Researcher: How does a small protein grip a sheet where exposed aromatic rings, which favor burial, lie among polar and charged groups that need water or a partner? That is the problem this site on Spore-associated protein A poses.

The target sequence is: MRTALLAAAAVATALTATATAPAADAAPVHQDGVVCFVHAIEPYKATAASIGAISFGFTIHCTGRPSWRTVTTKLWRFDLHDGRYYVHSERDDTSTEPDLETLYSASCTDAGILYQFHTEVVVNGFHGNWDHHSDNSDVVPLLC

The starting minibinder is: GKILIKEEQFDIEKDEELLQELVEIMQEITGIDEEDILDFIFNNLEDDEERILANDDLVVKVVKKDGILYYKVYKKINN

Predicted structure:
């Protein structure tokens, strides 16, 4: 970034960071609202049996405590037979803890069908400003 | 679970009574001031994205498309 404080025009390279970088860097107090980062936990089973429950969930880290927050977590099931996605389980969490890990359990049947699962997590929060984030885990094949 | 107790759609610029109803529901759920709720509806809600607002009692799902707001209110049960 170039700073043009001098009388002569000059090309400043390397930018430096220094650019007052922002001029603002040295002057104003930078005040960001609360920002949350969310990670979708890849679905897994503690036991390999078809009837075994699927664990899924999220981790969240916020730079401070939001005044209000909803975390919605979906376990998506892709059925290879019909080529369609289904919401196998949907949960919400309304904690405002800045650092949280939550793990849910979704039931299966003894059908023995191999589906492709993944976790989607969406955060909607307020902390002087509205904030919206999401994440999707990798897809994993699991019997259910 | 939860059960659907209300479902509406309305034009956010024309249907002031329905807009106020939604604002009141969202304030009850979140405790956030009306001004910030209106800011959400008009400036922060993206078209075609479902947003979910919840507390211990209620879940509200909202989607905006082309100035029409669609919402559903669910009552939580078995808690």
């Amino acid at each position: 970034m170039r700073t043009a404080l001098l009388a002569a025009a000059a090309v400043a390279t390397a930018l430096t960071a220094t650019a007052t970088a922002p001029a603002a860097d040295a002057a104003p107090v930078h005040q960001d609202g609360v920002v949350c980062f969310v990670h979708a936990i890849e679905p897994y089973k503690a036991t390999a049996a078809s009837i075994g429950a699927i664990s899924f969930g999220f981790t969240i880290h916020c730079t401070g405590r939001p005044s209000w927050r909803t975390v919605t977590t979906k376990l998506w099931r892709f059925d290879l037979h019909d080529g369609r996605y289904y919401v196998h389980s949907e949960r919400d969490d309304t904690s405002t803890e800045p650092d949280l890990e939550t793990l849910y359990s979704a039931s299966c049947t003894d059908a023995g069908i191999l589906y492709q699962f993944h976790t989607e997590v969406v955060v909607n929060g307020f902390h002087g400003n509205w904030d919206h984030h999401s994440d999707n885990s990798d897809v994993v094949p699991l019997l259910c | 679970g939860k059960i659907l107790i209300k479902e509406e759609q309305f034009d956010i610029e024309k249907d002031e009574e329905l807009l106020q109803e939604l604002v009141e529901i969202m304030q009850e759920i979140t405790g956030i001031d009306e001004e910030d709720i209106l800011d959400f509806i008009f400036n922060n809600l993206e078209d075609d994205e479902e947003r979910i607002l919840a507390n211990d009692d209620l879940v509200v799902k909202v989607v905006k498309k082309d100035g029409i707001l669609y919402y559903k209110v669910y009552k939580k049960i078995n808690n």

Modeller: The target's strands present Trp68, Phe126 and Trp130, the polar Thr70, Thr72, Asn124 and His132, and the charged Lys74, Glu90 and Asp92, with Thr94 on a loop. All structures and binding effects here are a model's informed guesses, not measurements. Substitutions are always in the binder, and each trial is compared with the working design, the best so far, which changes only when a trial improves on it.

Researcher: The binder's Phe40, in helix 2, rests on the target's Trp130, and Arg51, in strand 2, lies against and hydrogen-bonds to the target's His132. Is Phe40Tyr with Arg51Lys harmful or helpful?

Modeller: Harmful, the prediction suggests. Tyr40 adds a hydrogen bond to the target's Asn124, as does the binder's Ile52 backbone, and Lys51 keeps both His132 interactions, so the contacts leave the loss unexplained.

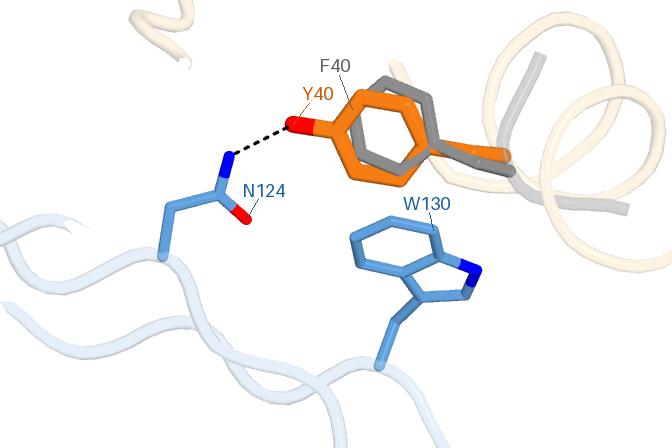
Phe40Tyr beside Asn124 and Trp130, with the old side chain gray, the new one orange and target residues blue. Throughout, dashed lines are the polar contacts of just the one model drawn; the description keeps to bonds found in a majority of the models.

Researcher: Asp36, in helix 2, meets the target's Phe126 and bonds through its backbone to Trp130, while loop residue Asp56 grazes Thr94. Is Asp36Pro with Asp56Ser bad news for binding?

Modeller: Yes, very bad news in the prediction. No reliable complex emerges. Proline lacks an amide hydrogen and constrains the backbone, which may disrupt the Trp130 bond, though Ser56 could contribute.

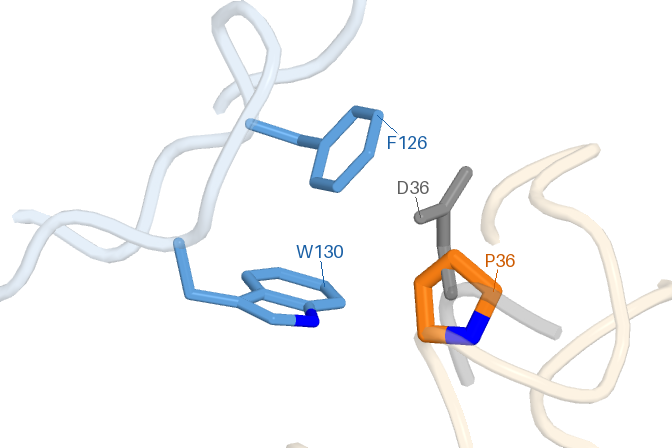
Asp36Pro near the target's Phe126 and Trp130.

Researcher: Ile29, in helix 1, brushes the target's Trp68, and loop residue Ile32 nestles against Trp68, Phe126 and Trp130. Could Ile29Ala with Ile32Thr boost binding?

Modeller: No, it likely reduces modelled binding. Ala29 gains a backbone bond to Trp68, but Thr32 reaches only Phe126, and the binder's Lys76 loses its salt bridge to the target's Asp92. Threonine may be too polar for this aromatic cluster.

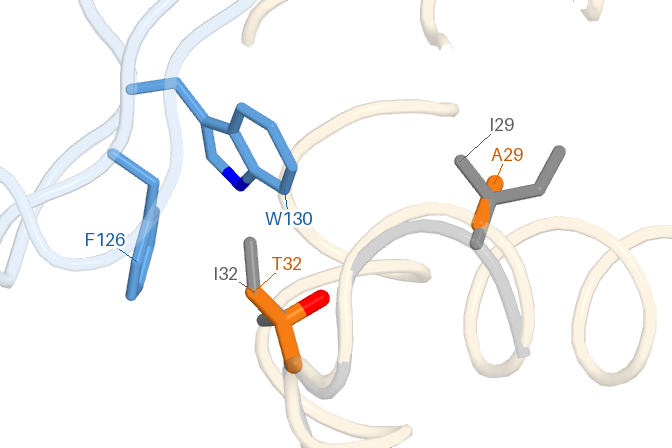
Ile32Thr and Ile29Ala, with the target's Phe126 and Trp130.

Researcher: Loop residue Glu49 skims the target's His132, and Ala54, in strand 2, makes a backbone bond to Thr70. Characterise the outcome of Glu49Asp with Ala54Gly.

Modeller: Severely impaired predicted binding. The binder finds no dependable placement. Glycine may loosen the strand that supplies the Thr70 bond, although the shorter Asp49 is not cleared.

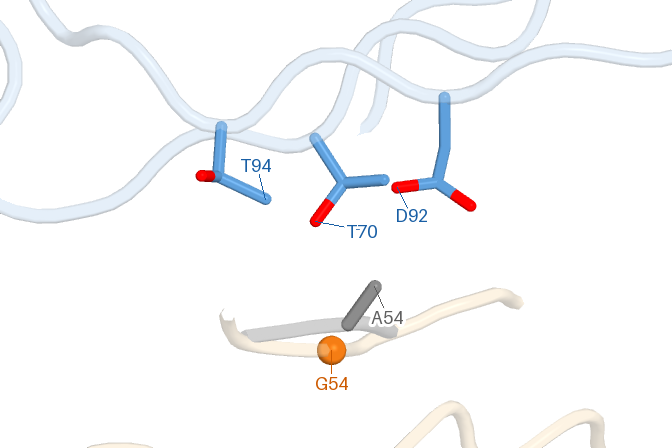
Ala54Gly near the target's Thr70, Asp92 and Thr94.

Researcher: Ile52, in strand 2, leans on the target's Thr72, and Asp56 grazes Thr94. Ile52Thr with Asp56Pro: gain, loss, or wash?

Modeller: A predicted gain, and both substitutions enter the working design. The binder's Thr52 backbone and Arg51 now hydrogen-bond to the target's Asn124, while Pro56 has no lasting contact and the Lys76 salt bridge goes. Threonine may suit these polar surroundings, or proline may stiffen the loop. The backbone bond also appears with Ile52 in losing trials, so it is not the whole explanation.

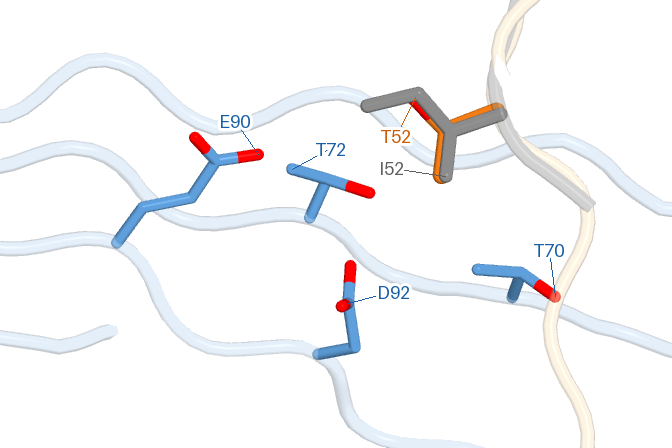
Ile52Thr near the target's Thr70, Thr72, Glu90 and Asp92.

Researcher: Asp39, in helix 2, just reaches the target's Trp130. In strand 2, Arg51 engages Asn124 and His132, and Leu53 covers Trp68 and Trp130. Do Asp39Glu, Arg51Gly and Leu53Ala harm or help?

Modeller: They apparently do great harm to predicted binding. The complex becomes uncertain, plausibly because two large side chains vanish from the contacting strand.

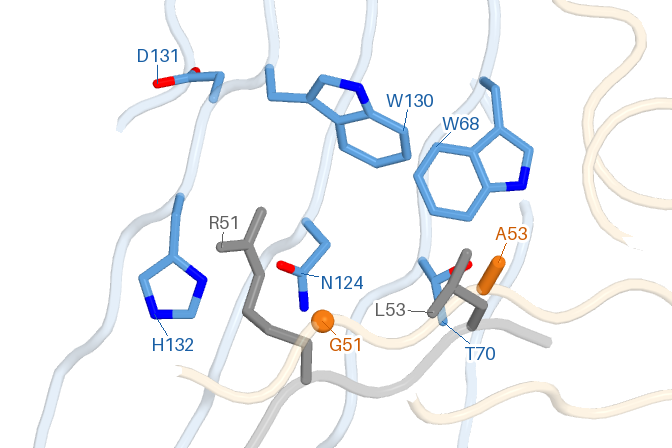
Leu53Ala and Arg51Gly facing the target's Trp68, Asn124, Trp130 and His132.

Researcher: Glu49 now touches and hydrogen-bonds to the target's His132, Arg51 spans Asn124 and His132, and Lys76, in strand 4, brushes Asp92 and Thr94. Are Glu49Tyr, Arg51Gln and Lys76Tyr bad news?

Modeller: Yes, predicted binding weakens. Tyr49 touches His132 without the hydrogen bond, Gln51 bonds to Asn124 and His132, and Tyr76 bonds to Asp92, which also pairs with the binder's Lys2. Extra polar contacts may not repay the cost of shedding water.

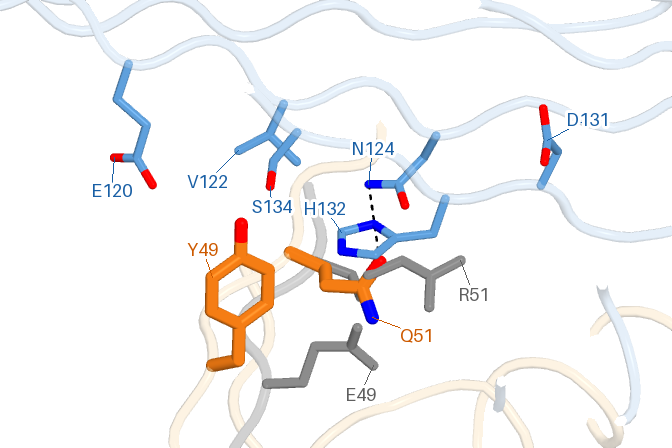
Arg51Gln and Glu49Tyr near the target's Asn124 and His132.

Researcher: Thr30, in helix 1, sits against the target's Trp68, Ile32 against all three aromatics, and Arg51 against Asn124 and His132. Could Thr30Ile, Ile32Trp and Arg51Ser strengthen binding?

Modeller: No, expected binding falls steeply. No convincing arrangement remains. Tryptophan may overcrowd the cluster and serine lacks arginine's reach, but the causes cannot be separated.

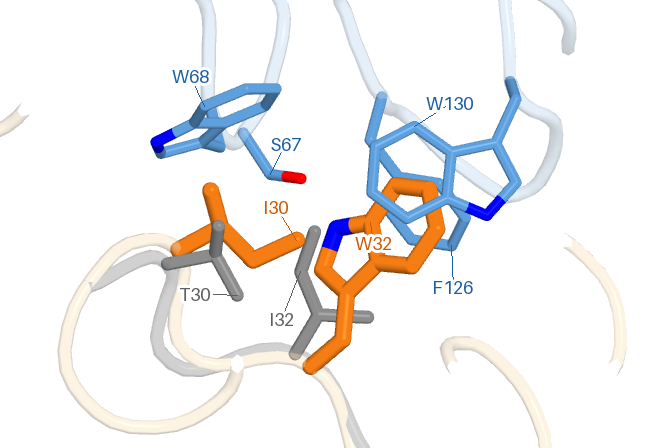
Ile32Trp and Thr30Ile beside the target's Trp68, Phe126 and Trp130.

Researcher: Ile29 brushes the target's Trp68, and Phe40 rests on Trp130. What is the outcome of Ile29Val with Phe40Trp?

Modeller: Impaired binding, as modelled. Both keep their partners, but the binder's Asn44 leaves Trp130 and its Glu49 leaves His132. The larger ring may push these neighbours away.

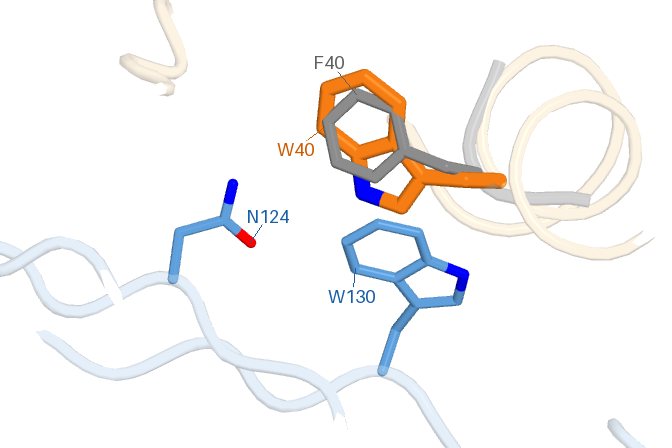
Phe40Trp beside the target's Asn124 and Trp130.

Researcher: Glu49 bonds to the target's His132, the Thr52 backbone bonds to Asn124, and Leu53 covers Trp68 and Trp130. Glu49Gln, Thr52Leu and Leu53Glu: gain, loss, or wash?

Modeller: A large predicted loss, with no trustworthy docking. Burying a carboxylate against two tryptophans is probably costly, though the other substitutions may matter too.

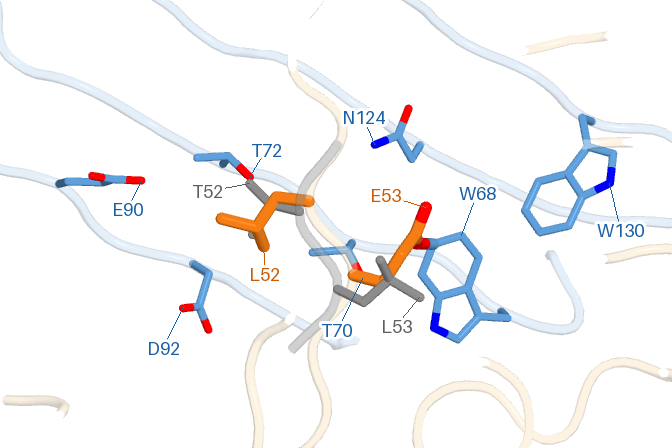
Thr52Leu and Leu53Glu near the target's Trp68, Thr72, Asn124 and Trp130.

Researcher: Leu18, in helix 1, has no regular target partner, and Ile32 touches Trp68, Phe126 and Trp130. Is Leu18Lys with Ile32Val harmful or helpful?

Modeller: Helpful, according to the prediction, so the working design takes both. Val32 keeps Phe126 and Trp130 but releases Trp68, and Lys18 stays off the interface. A compact nonpolar side chain may fit the cluster better, or lysine may benefit the binder's own surface.

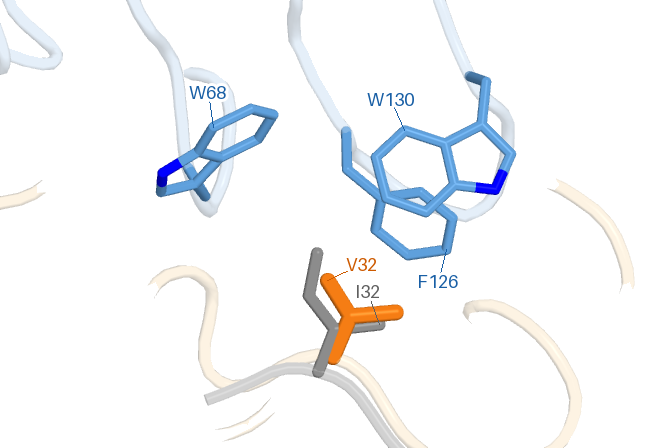
Ile32Val among the target's Trp68, Phe126 and Trp130.

Researcher: Gly1, in strand 1, and Val63, in strand 3, have no consistent target contact. Is Gly1Met with Val63Thr bad news?

Modeller: Neither good nor bad for predicted binding, so neither is kept. The new residues also stay clear of the target, which probably explains it.

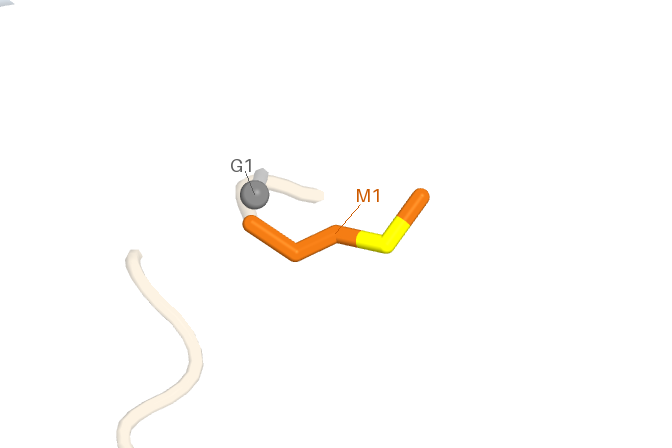
Gly1Met, with no target residue close enough to draw.

Researcher: Arg51 bonds to the target's Asn124 and lies on His132, while Leu53 covers Trp68 and Trp130. Could Arg51Phe with Leu53Phe tighten binding?

Modeller: No, modelled binding drops sharply. Phe51 touches Asn124 and His132 but cannot hydrogen-bond, and Phe53 trades Trp68 for Asn124. Both rings may cover that polar amide without satisfying it.

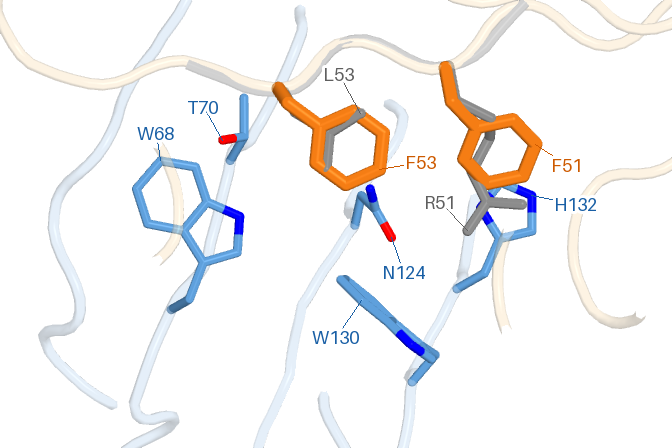
Leu53Phe and Arg51Phe near the target's Trp68, Asn124, Trp130 and His132.

Researcher: Lys2, in strand 1, grazes the target's Asp92, Asp36 holds Phe126 and Trp130, and Glu49 touches His132. Characterise Lys2Arg, Asp36Glu and Glu49Met together.

Modeller: Essentially unchanged predicted binding, so the working design stands. Arg2 skims Glu90 and Asp92, and Glu36 and Met49 preserve the old contacts, although the binder's Glu50 loses its salt bridge to the target's Lys74. Unlike proline, glutamate presumably leaves the backbone at position 36 undisturbed.

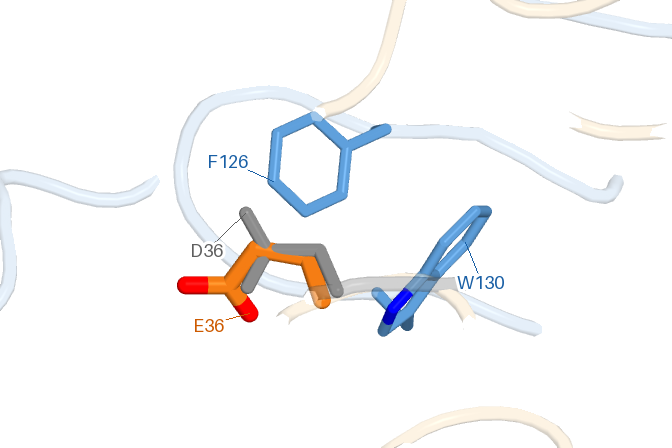
Asp36Glu beside the target's Phe126 and Trp130.

Researcher: Gly1 and the loop residues Leu45 and Glu46 make no sustained target contact. Gly1Met, Leu45Ile and Glu46Lys: gain, loss, or wash?

Modeller: A computed gain, and all three join the working design. None settles against the target, so contacts offer no explanation. Gly1Met also appears in a neutral trial, which hints at loop shape or charge without proving it.

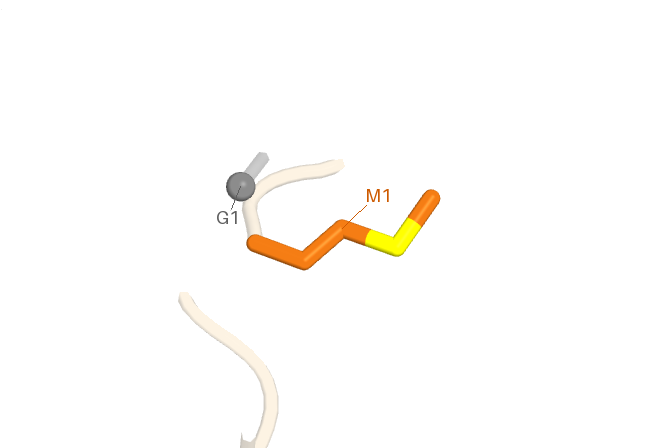
Gly1Met, shown without target residues because none lies near.

Researcher: Thr30 sits against the target's Trp68, and the Ala54 backbone now bonds to Trp68 and Thr70. Does Thr30Leu with Ala54Val harm or help?

Modeller: It appears very harmful in the model. Leu30 extends to Trp130, which loses the binder's Val32 and Ile37. Val54 presses on Thr70, Asp92 and Thr94 and gives up the Trp68 bond. The added bulk may displace better interactions.

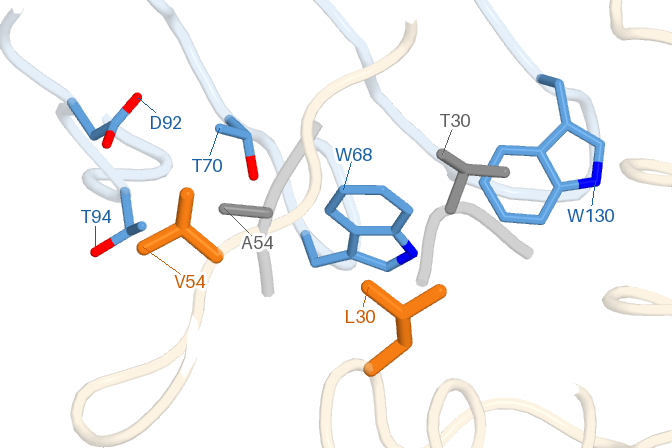
Ala54Val and Thr30Leu near the target's Trp68, Thr70, Asp92, Thr94 and Trp130.

Researcher: With Thr30 on the target's Trp68 and Phe40 on Trp130, is Thr30Pro with Phe40His bad news?

Modeller: Yes, predicted binding is far weaker. Pro30 only skims Trp68, though the binder's Ile29 moves in. His40 stays on Trp130, but the binder's Ile37, Glu49 and Arg51 lose interactions. Proline may distort helix 1, and histidine is a more polar partner for tryptophan.

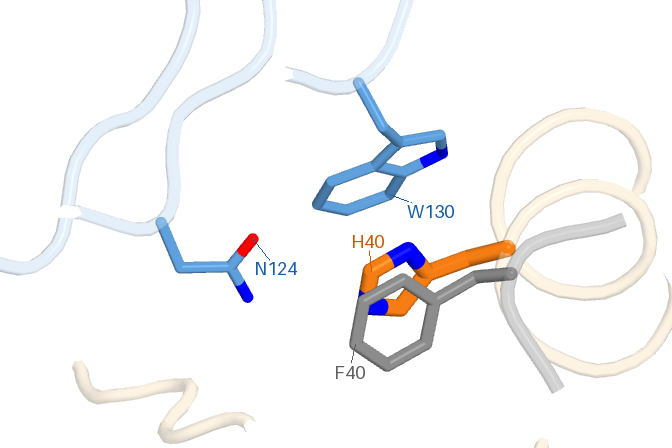
Phe40His beside the target's Asn124 and Trp130.

Researcher: Val32 touches the target's Phe126 and Trp130, and Phe40 rests on Trp130. Could Val32Tyr with Phe40Met boost binding?

Modeller: No, it likely cuts modelled binding drastically. No credible complex forms. Tyrosine, like tryptophan, may be too large at position 32, and methionine removes a flat packing face.

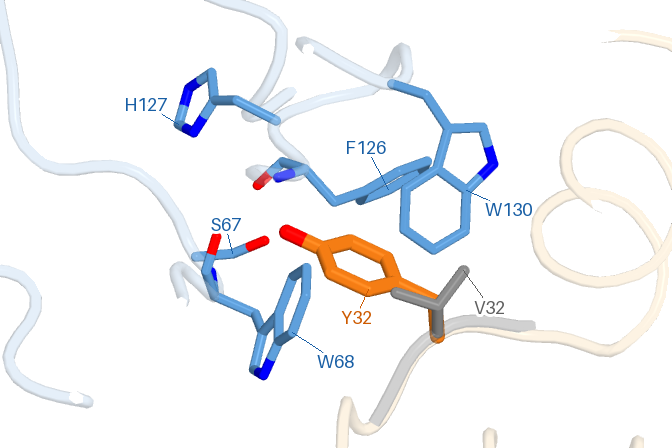
Val32Tyr near the target's Trp68, Phe126 and Trp130.

Researcher: Which design comes out best overall?

Modeller: The one carrying Gly1Met, Leu18Lys, Ile32Val, Leu45Ile, Glu46Lys, Ile52Thr and Asp56Pro. It is predicted to bind far better than the start, with a confidently modelled interface.

Its sequence is: MKILIKEEQFDIEKDEEKLQELVEIMQEITGVDEEDILDFIFNNIKDDEERTLANPDLVVKVVKKDGILYYKVYKKINN

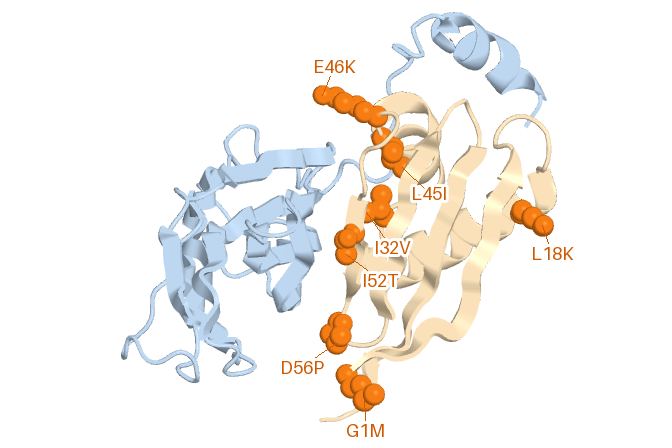
The final complex, with the target pale blue, the binder pale orange and side chains that differ from the start as orange spheres.

Researcher: What does this target want from a binder?

Modeller: The predictions favor closely fitted cover for the target's aromatics. Binder residues Thr30 and Leu53 meet Trp68, Val32 and Asp36 meet Phe126 and Trp130, and Ile37, Phe40 and Asn44 also surround Trp130. Position 32 appears to need a compact nonpolar side chain, 40 phenylalanine and 53 leucine, while 36 tolerates either acid.

On the polar side, they favor the binder's Arg51 reaching the target's Asn124 and His132, with backbone bonds from Thr52 to Asn124 and from a small Ala54 to Trp68 and Thr70. The binder's Glu50 and Lys61 add salt bridges to the target's Lys74 and Glu90.

Since every trial combines substitutions, individual preferences remain inferences. The predictions argue against large rings at 32, extra bulk at 30 or 54, proline at 30 or 36, glycine in strand 2, charge at 53, and trading a snug fit for more contacts.